Substitutions in a minibinder against a Spirosoma VRR-NUC domain-containing protein

The target was a VRR-NUC domain-containing protein from Spirosoma.

Target sequence: MPDLITADQFQALNKKKPAKGNPEHDLQCQVVSDFDRDYPDYEGLLYAIPNGAKLPFKNVTNKKTGKVSRYCPEALKLKAEGLRPGVPDLCLPVPKGRYHGLYVEMKYGDNKPTAEQNYWMQRLTKLGYCCRVCYTRAEAKHIFKTYLSL

Starting minibinder: MSEVERIEMSLALVTDAVEEEVAAKLAQQGIWIIDQGVEYDQRTRIFTLGLVLSSGKRYEVTAPTARGVVDKMMERV

Predicted structure:
């Protein structure tokens, strides 16, 4: 009979988890703040796109049936409202050179873009947008300096 | 650790794997997951995984293990 994950197996997986906190979120906050300071003529134009990177899942136990469920109660509503998983985190809708605008996918550490994120970046690139993946504050400054000089 | 807690952790592994593996396969087809849900029936000891896709298709698969239900969904999509 197949078994549920054991406590030992789960603890082994937890030991591999990143440190507590949200360093990608912190990085994104710094990038947006730096941009507004560095480019006051474009203040507010670098904006975040809700993409559901951390949609809140809920666990529910139904004591009458003995079923334990995990689902996201707002997923249908948010996606009907236009939320699209994998869309880049930031948009700068300033046309430069041949590009209609710039999208930036935020990443931290060794995290790579997901297949969903690559699909969206490829699609946006085909439509004439510049797409970049950004891991650090210094990289962000380079991305914006380069883009805005086109 | 209680049995409900072990179940909840197994369900989290399923939803994580769906987002990492199933979504990746679907993205190659230009399809994304609109909704997902997974449940475990303590009486039958069966996982049920459901997806609603941007294509309009819905899938539901069952298996006795967390890994098995993800693998079955990967085969279906």
């Amino acid at each position: 009979m197949p078994d549920l994950i054991t406590a030992d197996q789960f603890q082994a997986l937890n030991k591999k988890k990143p440190a507590k906190g949200n360093p990608e979120h912190d990085l994104q906050c710094q990038v947006v703040s730096d941009f507004d300071r560095d480019y006051p003529d474009y203040e507010g134009l670098l904006y975040a796109i809700p993409n559901g990177a951390k949609l809140p899942f809920k666990n529910v136990t139904n004591k009458k049936t003995g079923k334990v469920s995990r689902y996201c109660p707002e997923a249908l509503k948010l996606k009907a409202e236009g939320l699209r998983p994998g869309v880049p985190d930031l948009c700068l809708p300033v046309p430069k050179g041949r590009y209609h605008g710039l999208y930036v996918e935020m990443k931290y550490g060794d995290n790579k873009p997901t297949a969903e994120q690559n699909y969206w970046m490829q699609r946006l690139t085909k439509l004439g947008y510049c797409c970049r993946v950004c891991y650090t504050r210094a990289e962000a400054k380079h991305i914006f300096k380069t883009y805005l000089s086109l | 650790m209680s049995e409900v807690e072990r179940i909840e952790m197994s369900l989290a592994l399923v939803t994580d794997a769906v987002e990492e593996e199933v979504a990746a396969k679907l993205a190659q087809q230009g399809i994304w997951i609109i909704d997902q849900g997974v449940e475990y029936d303590q009486r039958t000891r069966i996982f049920t995984l459901g997806l609603v896709l941007s294509s309009g298709k819905r899938y539901e698969v069952t298996a006795p293990t967390a890994r098995g239900v993800v693998d079955k969904m990967m085969e279906r999509v």

Every structure and every effect on binding described here was predicted by computation, not measured.

The first substitution, Arg43Lys, yielded a binder predicted to be equivalent to the starting one, which remained the working design. From a binder loop, arginine had hydrogen-bonded to the backbone of target Lys64 and Thr65. Lysine only grazed Thr65, so those bonds apparently contributed little.

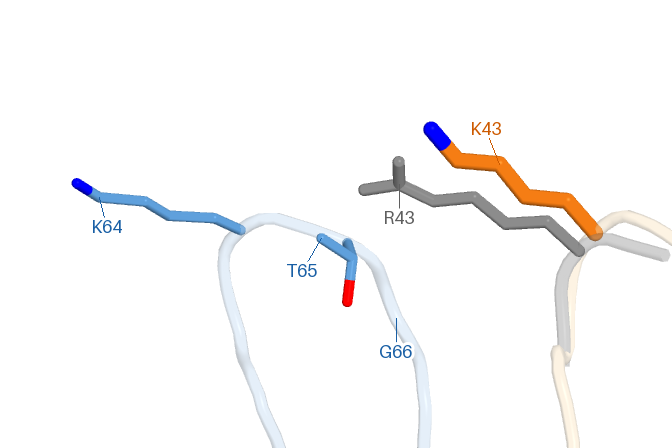
Arg43Lys beside target Lys64, Thr65 and Gly66, with the old side chain gray, the new one orange and target residues blue. Here and below, any dashes link polar atoms that lie close in one sampled model; the text goes by what most predictions agree on, which may be fewer bonds.

The thing to know about Arg6Lys is that it left the modelled strength of the interaction about the same. In the binder's first helix, a hydrogen bond to the backbone of target Ile5 gave way to faint contact with Leu4 and Ile5. This bond also seemed dispensable, but with nothing gained, Arg6 stayed.

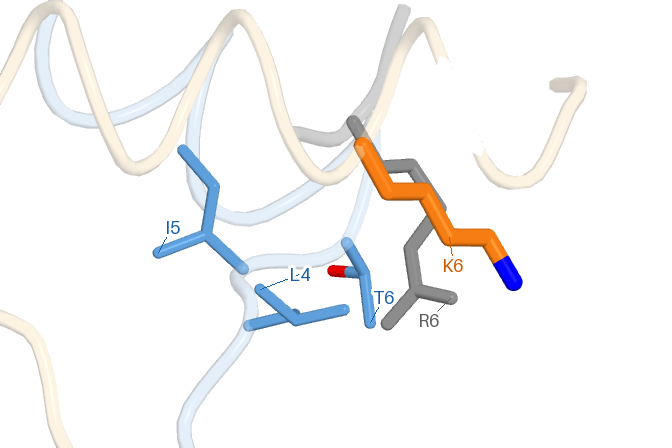
Arg6Lys next to target Leu4, Ile5 and Thr6.

Computationally, the mutant carrying Asp35Asn bound more favorably than the working design and replaced it. On the binder's first strand, aspartate had brushed target Cys72 and Ala75, and asparagine also just reached Leu76. Elsewhere, binder Glu19 settled against target Phe57. A neutral amide may suit these largely nonpolar neighbors better than a negative charge does.

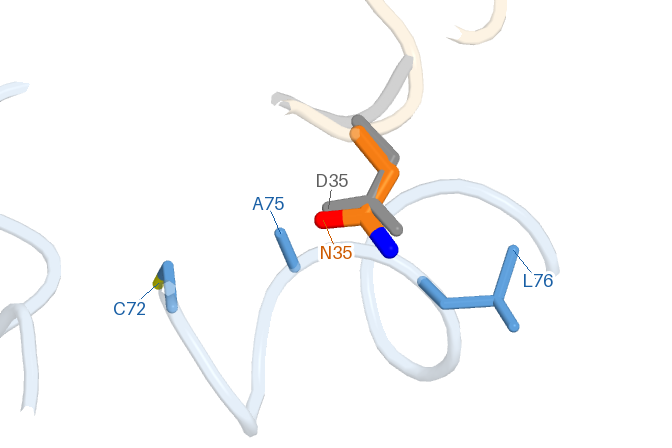
Asp35Asn with target Cys72, Ala75 and Leu76.

Pro64Asn, applied to this design, yielded a tighter predicted binder and was also kept. This loop position made only marginal contact with target Asp3, before and after. However, Asp3 gained a hydrogen bond from binder Tyr40 and a salt bridge from binder Arg45. Removing the rigid proline may have let those residues adjust.

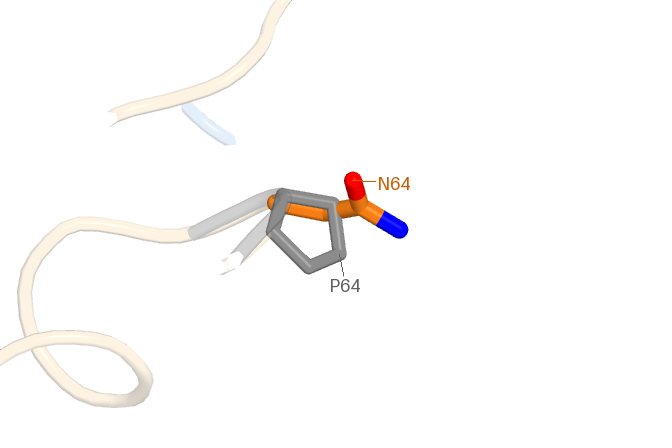
Pro64Asn, with no target residue close enough to be drawn.

The pair Arg45Glu/Ala66Ile weakened the predicted interaction and was dropped. On the second strand, position 45 exchanged its salt bridge to target Asp3 for contact with Pro2, and binder Tyr40 lost its bond to Asp3. Isoleucine, in the second helix, merely skimmed target Asp3 and Ile5. Placing one acid near another could explain the loss, although neither substitution was tested alone.

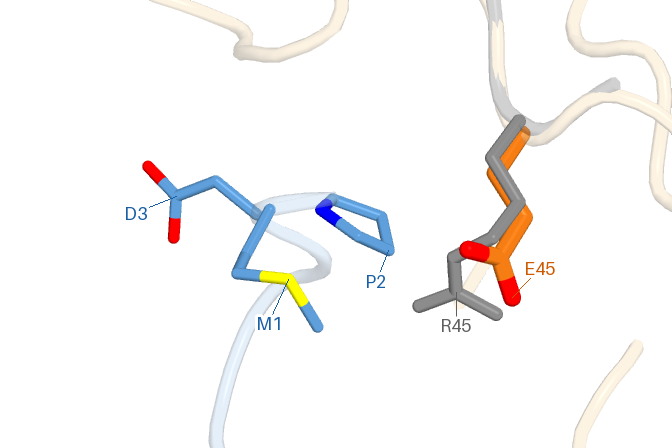
Arg45Glu near target Met1, Pro2 and Asp3.

In the calculations, the Ser10Ala mutant bound less favorably than the working design, so Ser10 stayed. This first-helix serine had hydrogen-bonded to the backbone of target Ile5. Alanine rested against target Leu4 but lacked that bond, and binder Tyr40 and Arg45 lost theirs to target Asp3. New contacts, including a salt bridge from binder Glu20 to target Lys16, apparently did not compensate.

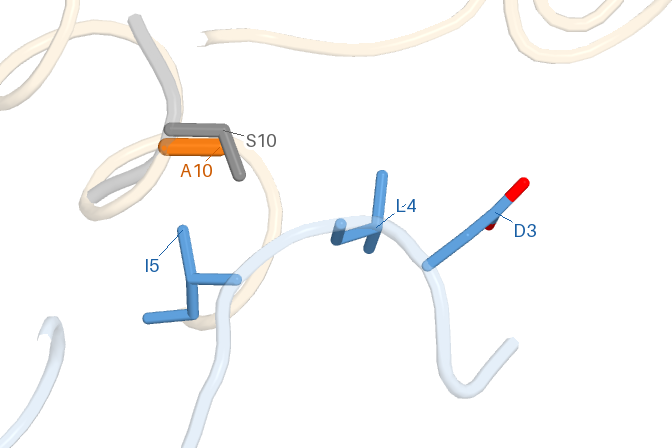
Ser10Ala alongside target Asp3, Leu4 and Ile5.

Met9Ala/Thr15Val yielded a much looser predicted binder and was set aside. Both positions lay in the first helix. Methionine had leaned on target Phe10, whereas the short alanine found no lasting partner. Valine kept threonine's contacts with target Phe57 and Arg70 but could not hydrogen-bond to the arginine. This mutant alone could not show which loss mattered more.

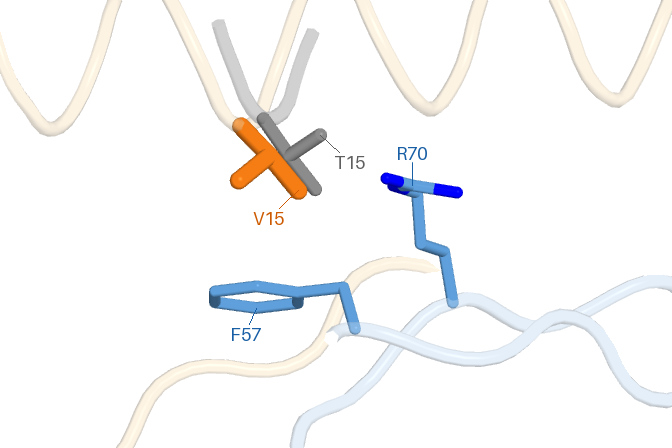
Thr15Val, one substitution of the pair, with target Phe57 and Arg70.

The point about Met9Glu is that it weakened the modelled interaction, so methionine was retained. Contact with target Phe10 disappeared again, binder Ile7 left target Leu4, and binder Ser10 lost its bond to target Ile5. A carboxylate is probably a poor replacement for a long nonpolar side chain beside an aromatic ring.

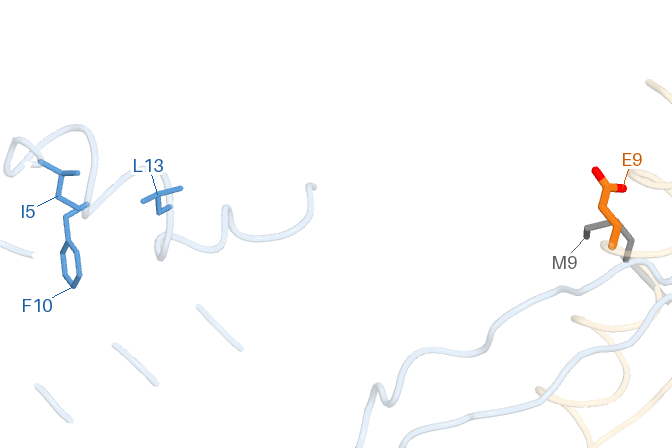
Met9Glu near target Ile5, Phe10 and Leu13.

Computationally, the binder carrying Val52Leu/Lys57Arg bound more favorably, and it became the working design. On the second strand, valine had made no consistent target contact, while the longer leucine just reached target Leu76. Position 57, on the third strand, had no stable target partner in either form. Binder Ile34 gained a backbone hydrogen bond to target Lys79, so the benefit may have been indirect, and neither substitution could be credited separately.

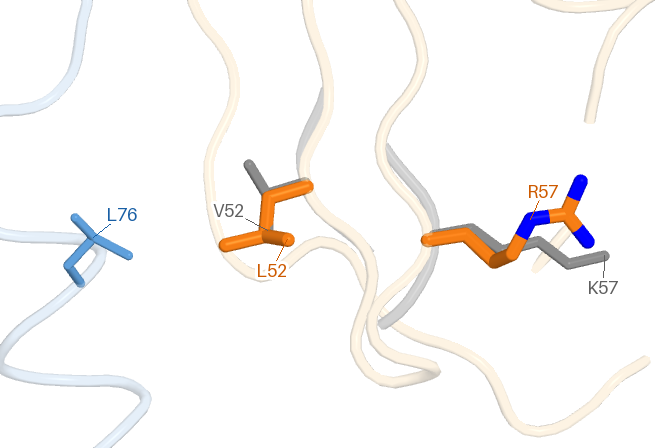
Val52Leu/Lys57Arg with target Leu76.

Leu11Phe yielded a far looser binder in the prediction and was discarded. Like leucine, the ring lay between the first helix and target Val68, Ser69 and Arg70. Around it, binder Ala12 lost target Arg70, and binder Glu39 lost its hydrogen bond to target Ser69. The extra bulk may have wedged apart a closely fitted region.

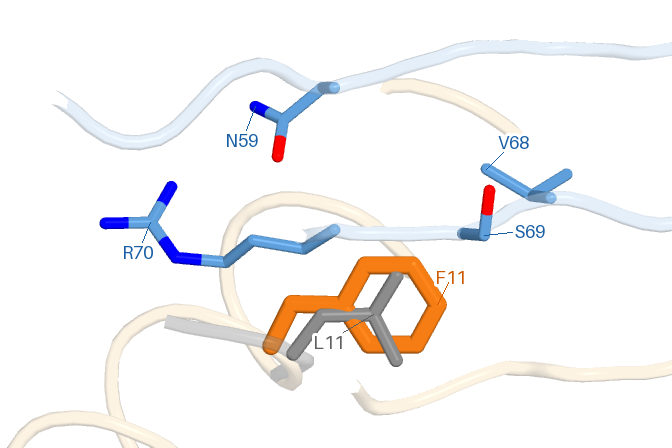
Leu11Phe among target Asn59, Val68, Ser69 and Arg70.

Thr15Val, this time on its own, weakened the predicted interaction and was not kept. Valine is close to threonine in shape and still touched target Phe57 and Arg70, but the hydrogen bond to Arg70 vanished, as did binder Glu19's contact with Phe57. That pointed to a useful hydroxyl. The earlier pair's larger loss suggested that Met9Ala had hurt too, although the working design had since changed.

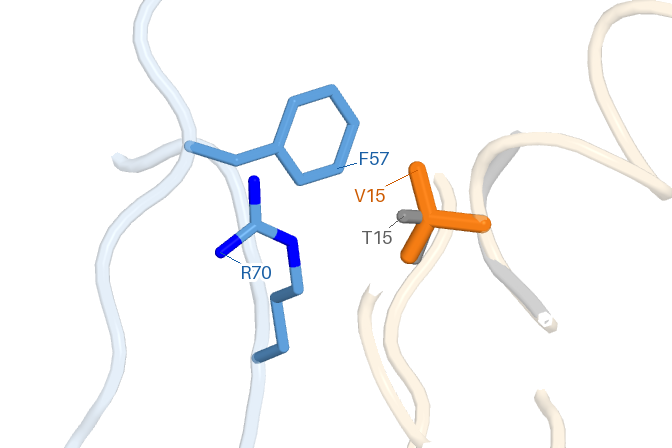
Thr15Val beside target Phe57 and Arg70.

As modelled, the Ser10Phe/Ile33Trp mutant bound far less favorably than the working design and went no further. Phenylalanine gave up serine's hydrogen bond to target Ile5 and its contact with Leu4, which binder Arg6 and Ile7 also lost. In the loop before the first strand, tryptophan preserved the backbone bond to target Lys79 and added contact with Leu55. Crowding at binder position 10 was plausible, but the tryptophan could also have contributed.

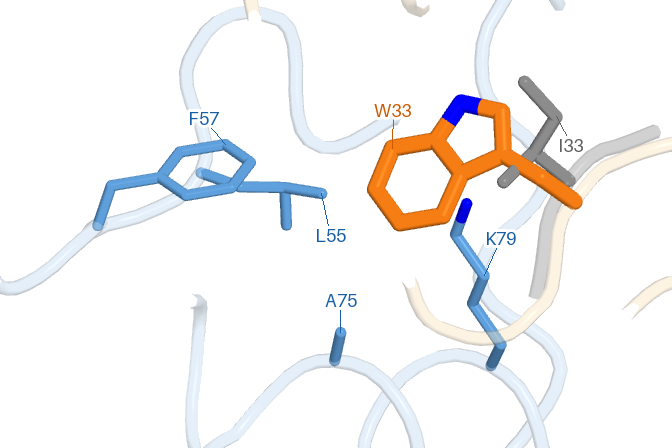
Ile33Trp with target Leu55, Phe57, Ala75 and Lys79.

Val38His, applied to the first strand, yielded a much looser predicted binder, so valine stayed. The main-chain hydrogen bond with target Arg70 survived, and histidine now pressed against that residue, while binder Ala12 and Thr15 lost their packing against it. The ring seemed to gain its contact at the helix's expense.

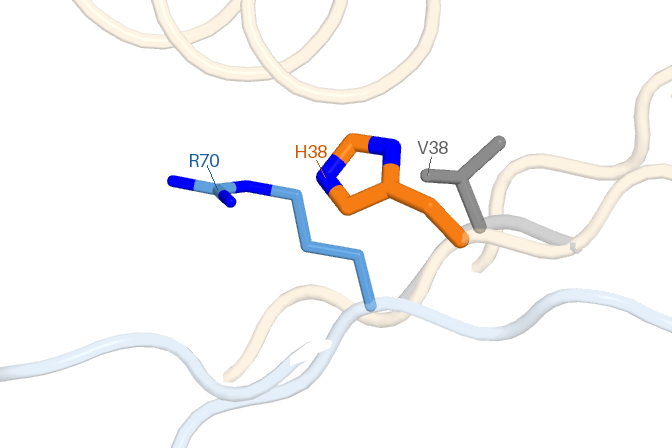
Val38His next to target Arg70.

What to know about Glu8Asp/Leu52Asn is that it greatly weakened the computed interaction and was rejected. In the first helix, aspartate hydrogen-bonded to target Asn59, where glutamate had simply nestled against it. Asparagine lost leucine's light touch on target Leu76, and binder Ala12 parted from target Arg70. The new bond was evidently not enough, though the two substitutions' effects could not be separated.

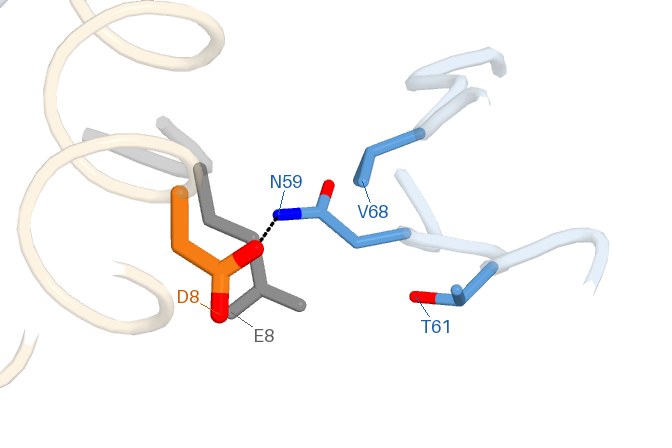
Glu8Asp near target Asn59, Thr61 and Val68.

Computationally, the Ile33Val mutant bound far less favorably, and isoleucine was retained. This loop residue kept its backbone hydrogen bond to target Lys79. Binder Glu19 lost target Phe57, while binder Asp16 gained a salt bridge to target Lys17. These contacts did not explain so large a penalty for removing one carbon.

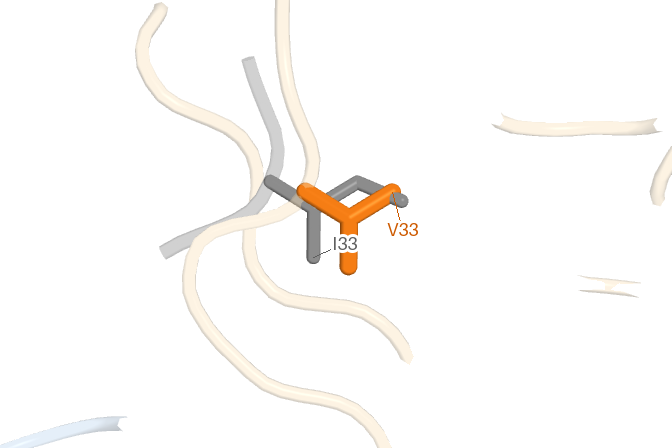
Ile33Val, with no target residue near enough to appear.

Asp41Gln/Arg45Val yielded a binder expected to be much looser, and it was not carried forward. Beforehand, Asp41 on the first strand had lain against target Lys67, and Arg45 on the second had by then only a slight contact with target Asp3. The mutant could not be placed reliably on the target, so its contacts were unknown. Removing two charges complementary to the target's was one possible cause.

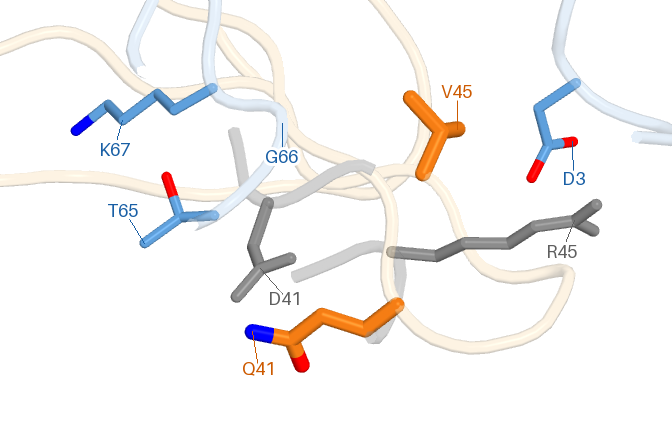
Asp41Gln/Arg45Val with target Asp3, Thr65, Gly66 and Lys67.

Leu11Arg sharply weakened the predicted interaction, so leucine stayed. It had fitted against target Val68, Ser69 and Arg70, whereas the arginine mutant had no trustworthy bound arrangement. Positive charge beside Arg70 may have been unwelcome, but since neutral phenylalanine also fared badly, size and shape probably mattered here.

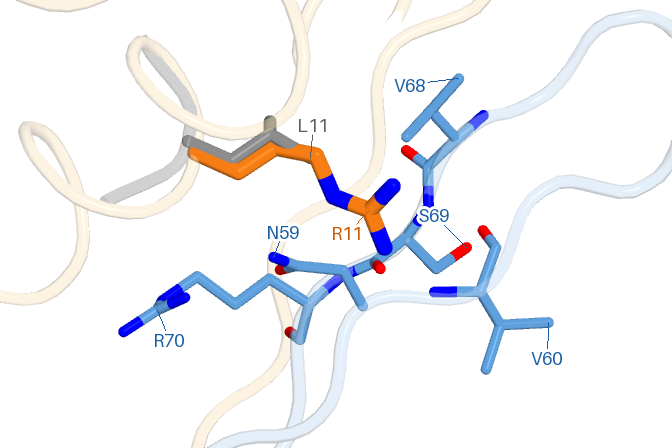
Leu11Arg laid onto the earlier design's pose, near target Asn59, Val68, Ser69 and Arg70.

In the prediction, the binder carrying Ala23Gln bound far less favorably than the working design and was dropped. This first-helix alanine had grazed target Glu116. Glutamine held no persistent target contact, and binder Glu19 lost target Phe57. The site may favor a small residue, but the contacts left the size of the loss unexplained.

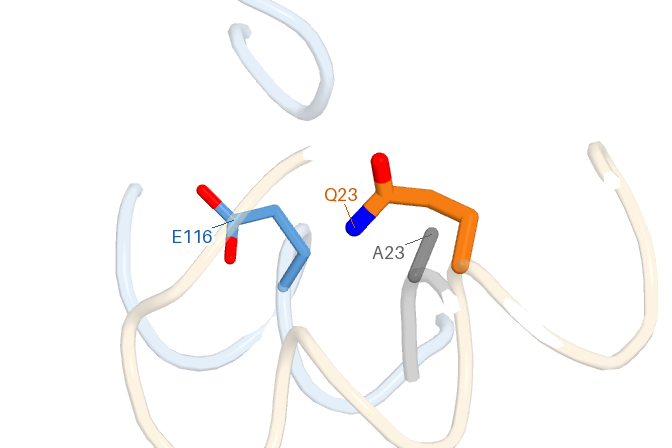
Ala23Gln beside target Glu116.

The best design overall carried Asp35Asn/Val52Leu/Lys57Arg/Pro64Asn. It was predicted to bind far better than the starting design, with a confidently modelled interface.

Final sequence: MSEVERIEMSLALVTDAVEEEVAAKLAQQGIWIINQGVEYDQRTRIFTLGLLLSSGRRYEVTANTARGVVDKMMERV

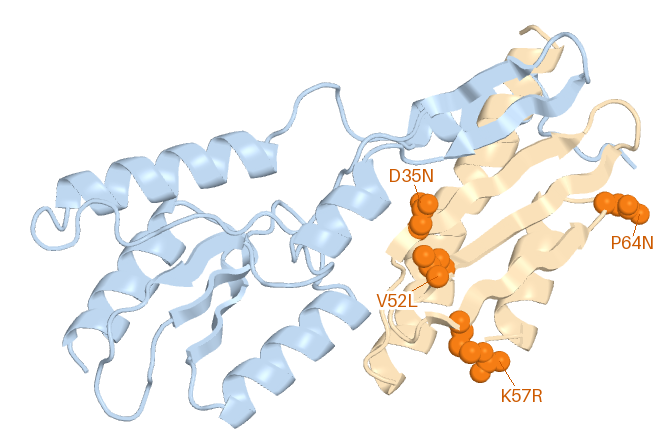
The whole final complex, with the target pale blue, the binder pale orange and side chains that differ from the start as orange spheres.

So what does this target want? The predictions favored a binder with a strand and a helix working together. Binder Val38, Tyr40 and Gln42 paired backbone to backbone with target Arg70, Val68 and Gly66, while the backbone of binder Ile33 and Ile34 held target Lys79. Along the binder's helix, the preferences were a long nonpolar side chain at 9 for target Phe10, a small hydroxyl-bearing one at 10 for target Ile5, leucine at 11, and threonine at 15 for target Arg70.

The predicted gains came at the margins of this interface, from asparagines at binder positions 35 and 64 and from Leu52 together with Arg57, while lysine served about as well as arginine at 6 and 43. The predictions argued against removing the hydroxyls at 10 and 15, introducing charge at 9 or 11, enlarging 11, 23 or 38, shortening Ile33, or neutralizing Asp41 and Arg45 together. They favored preserving the closely fitted center and adjusting the residues around it.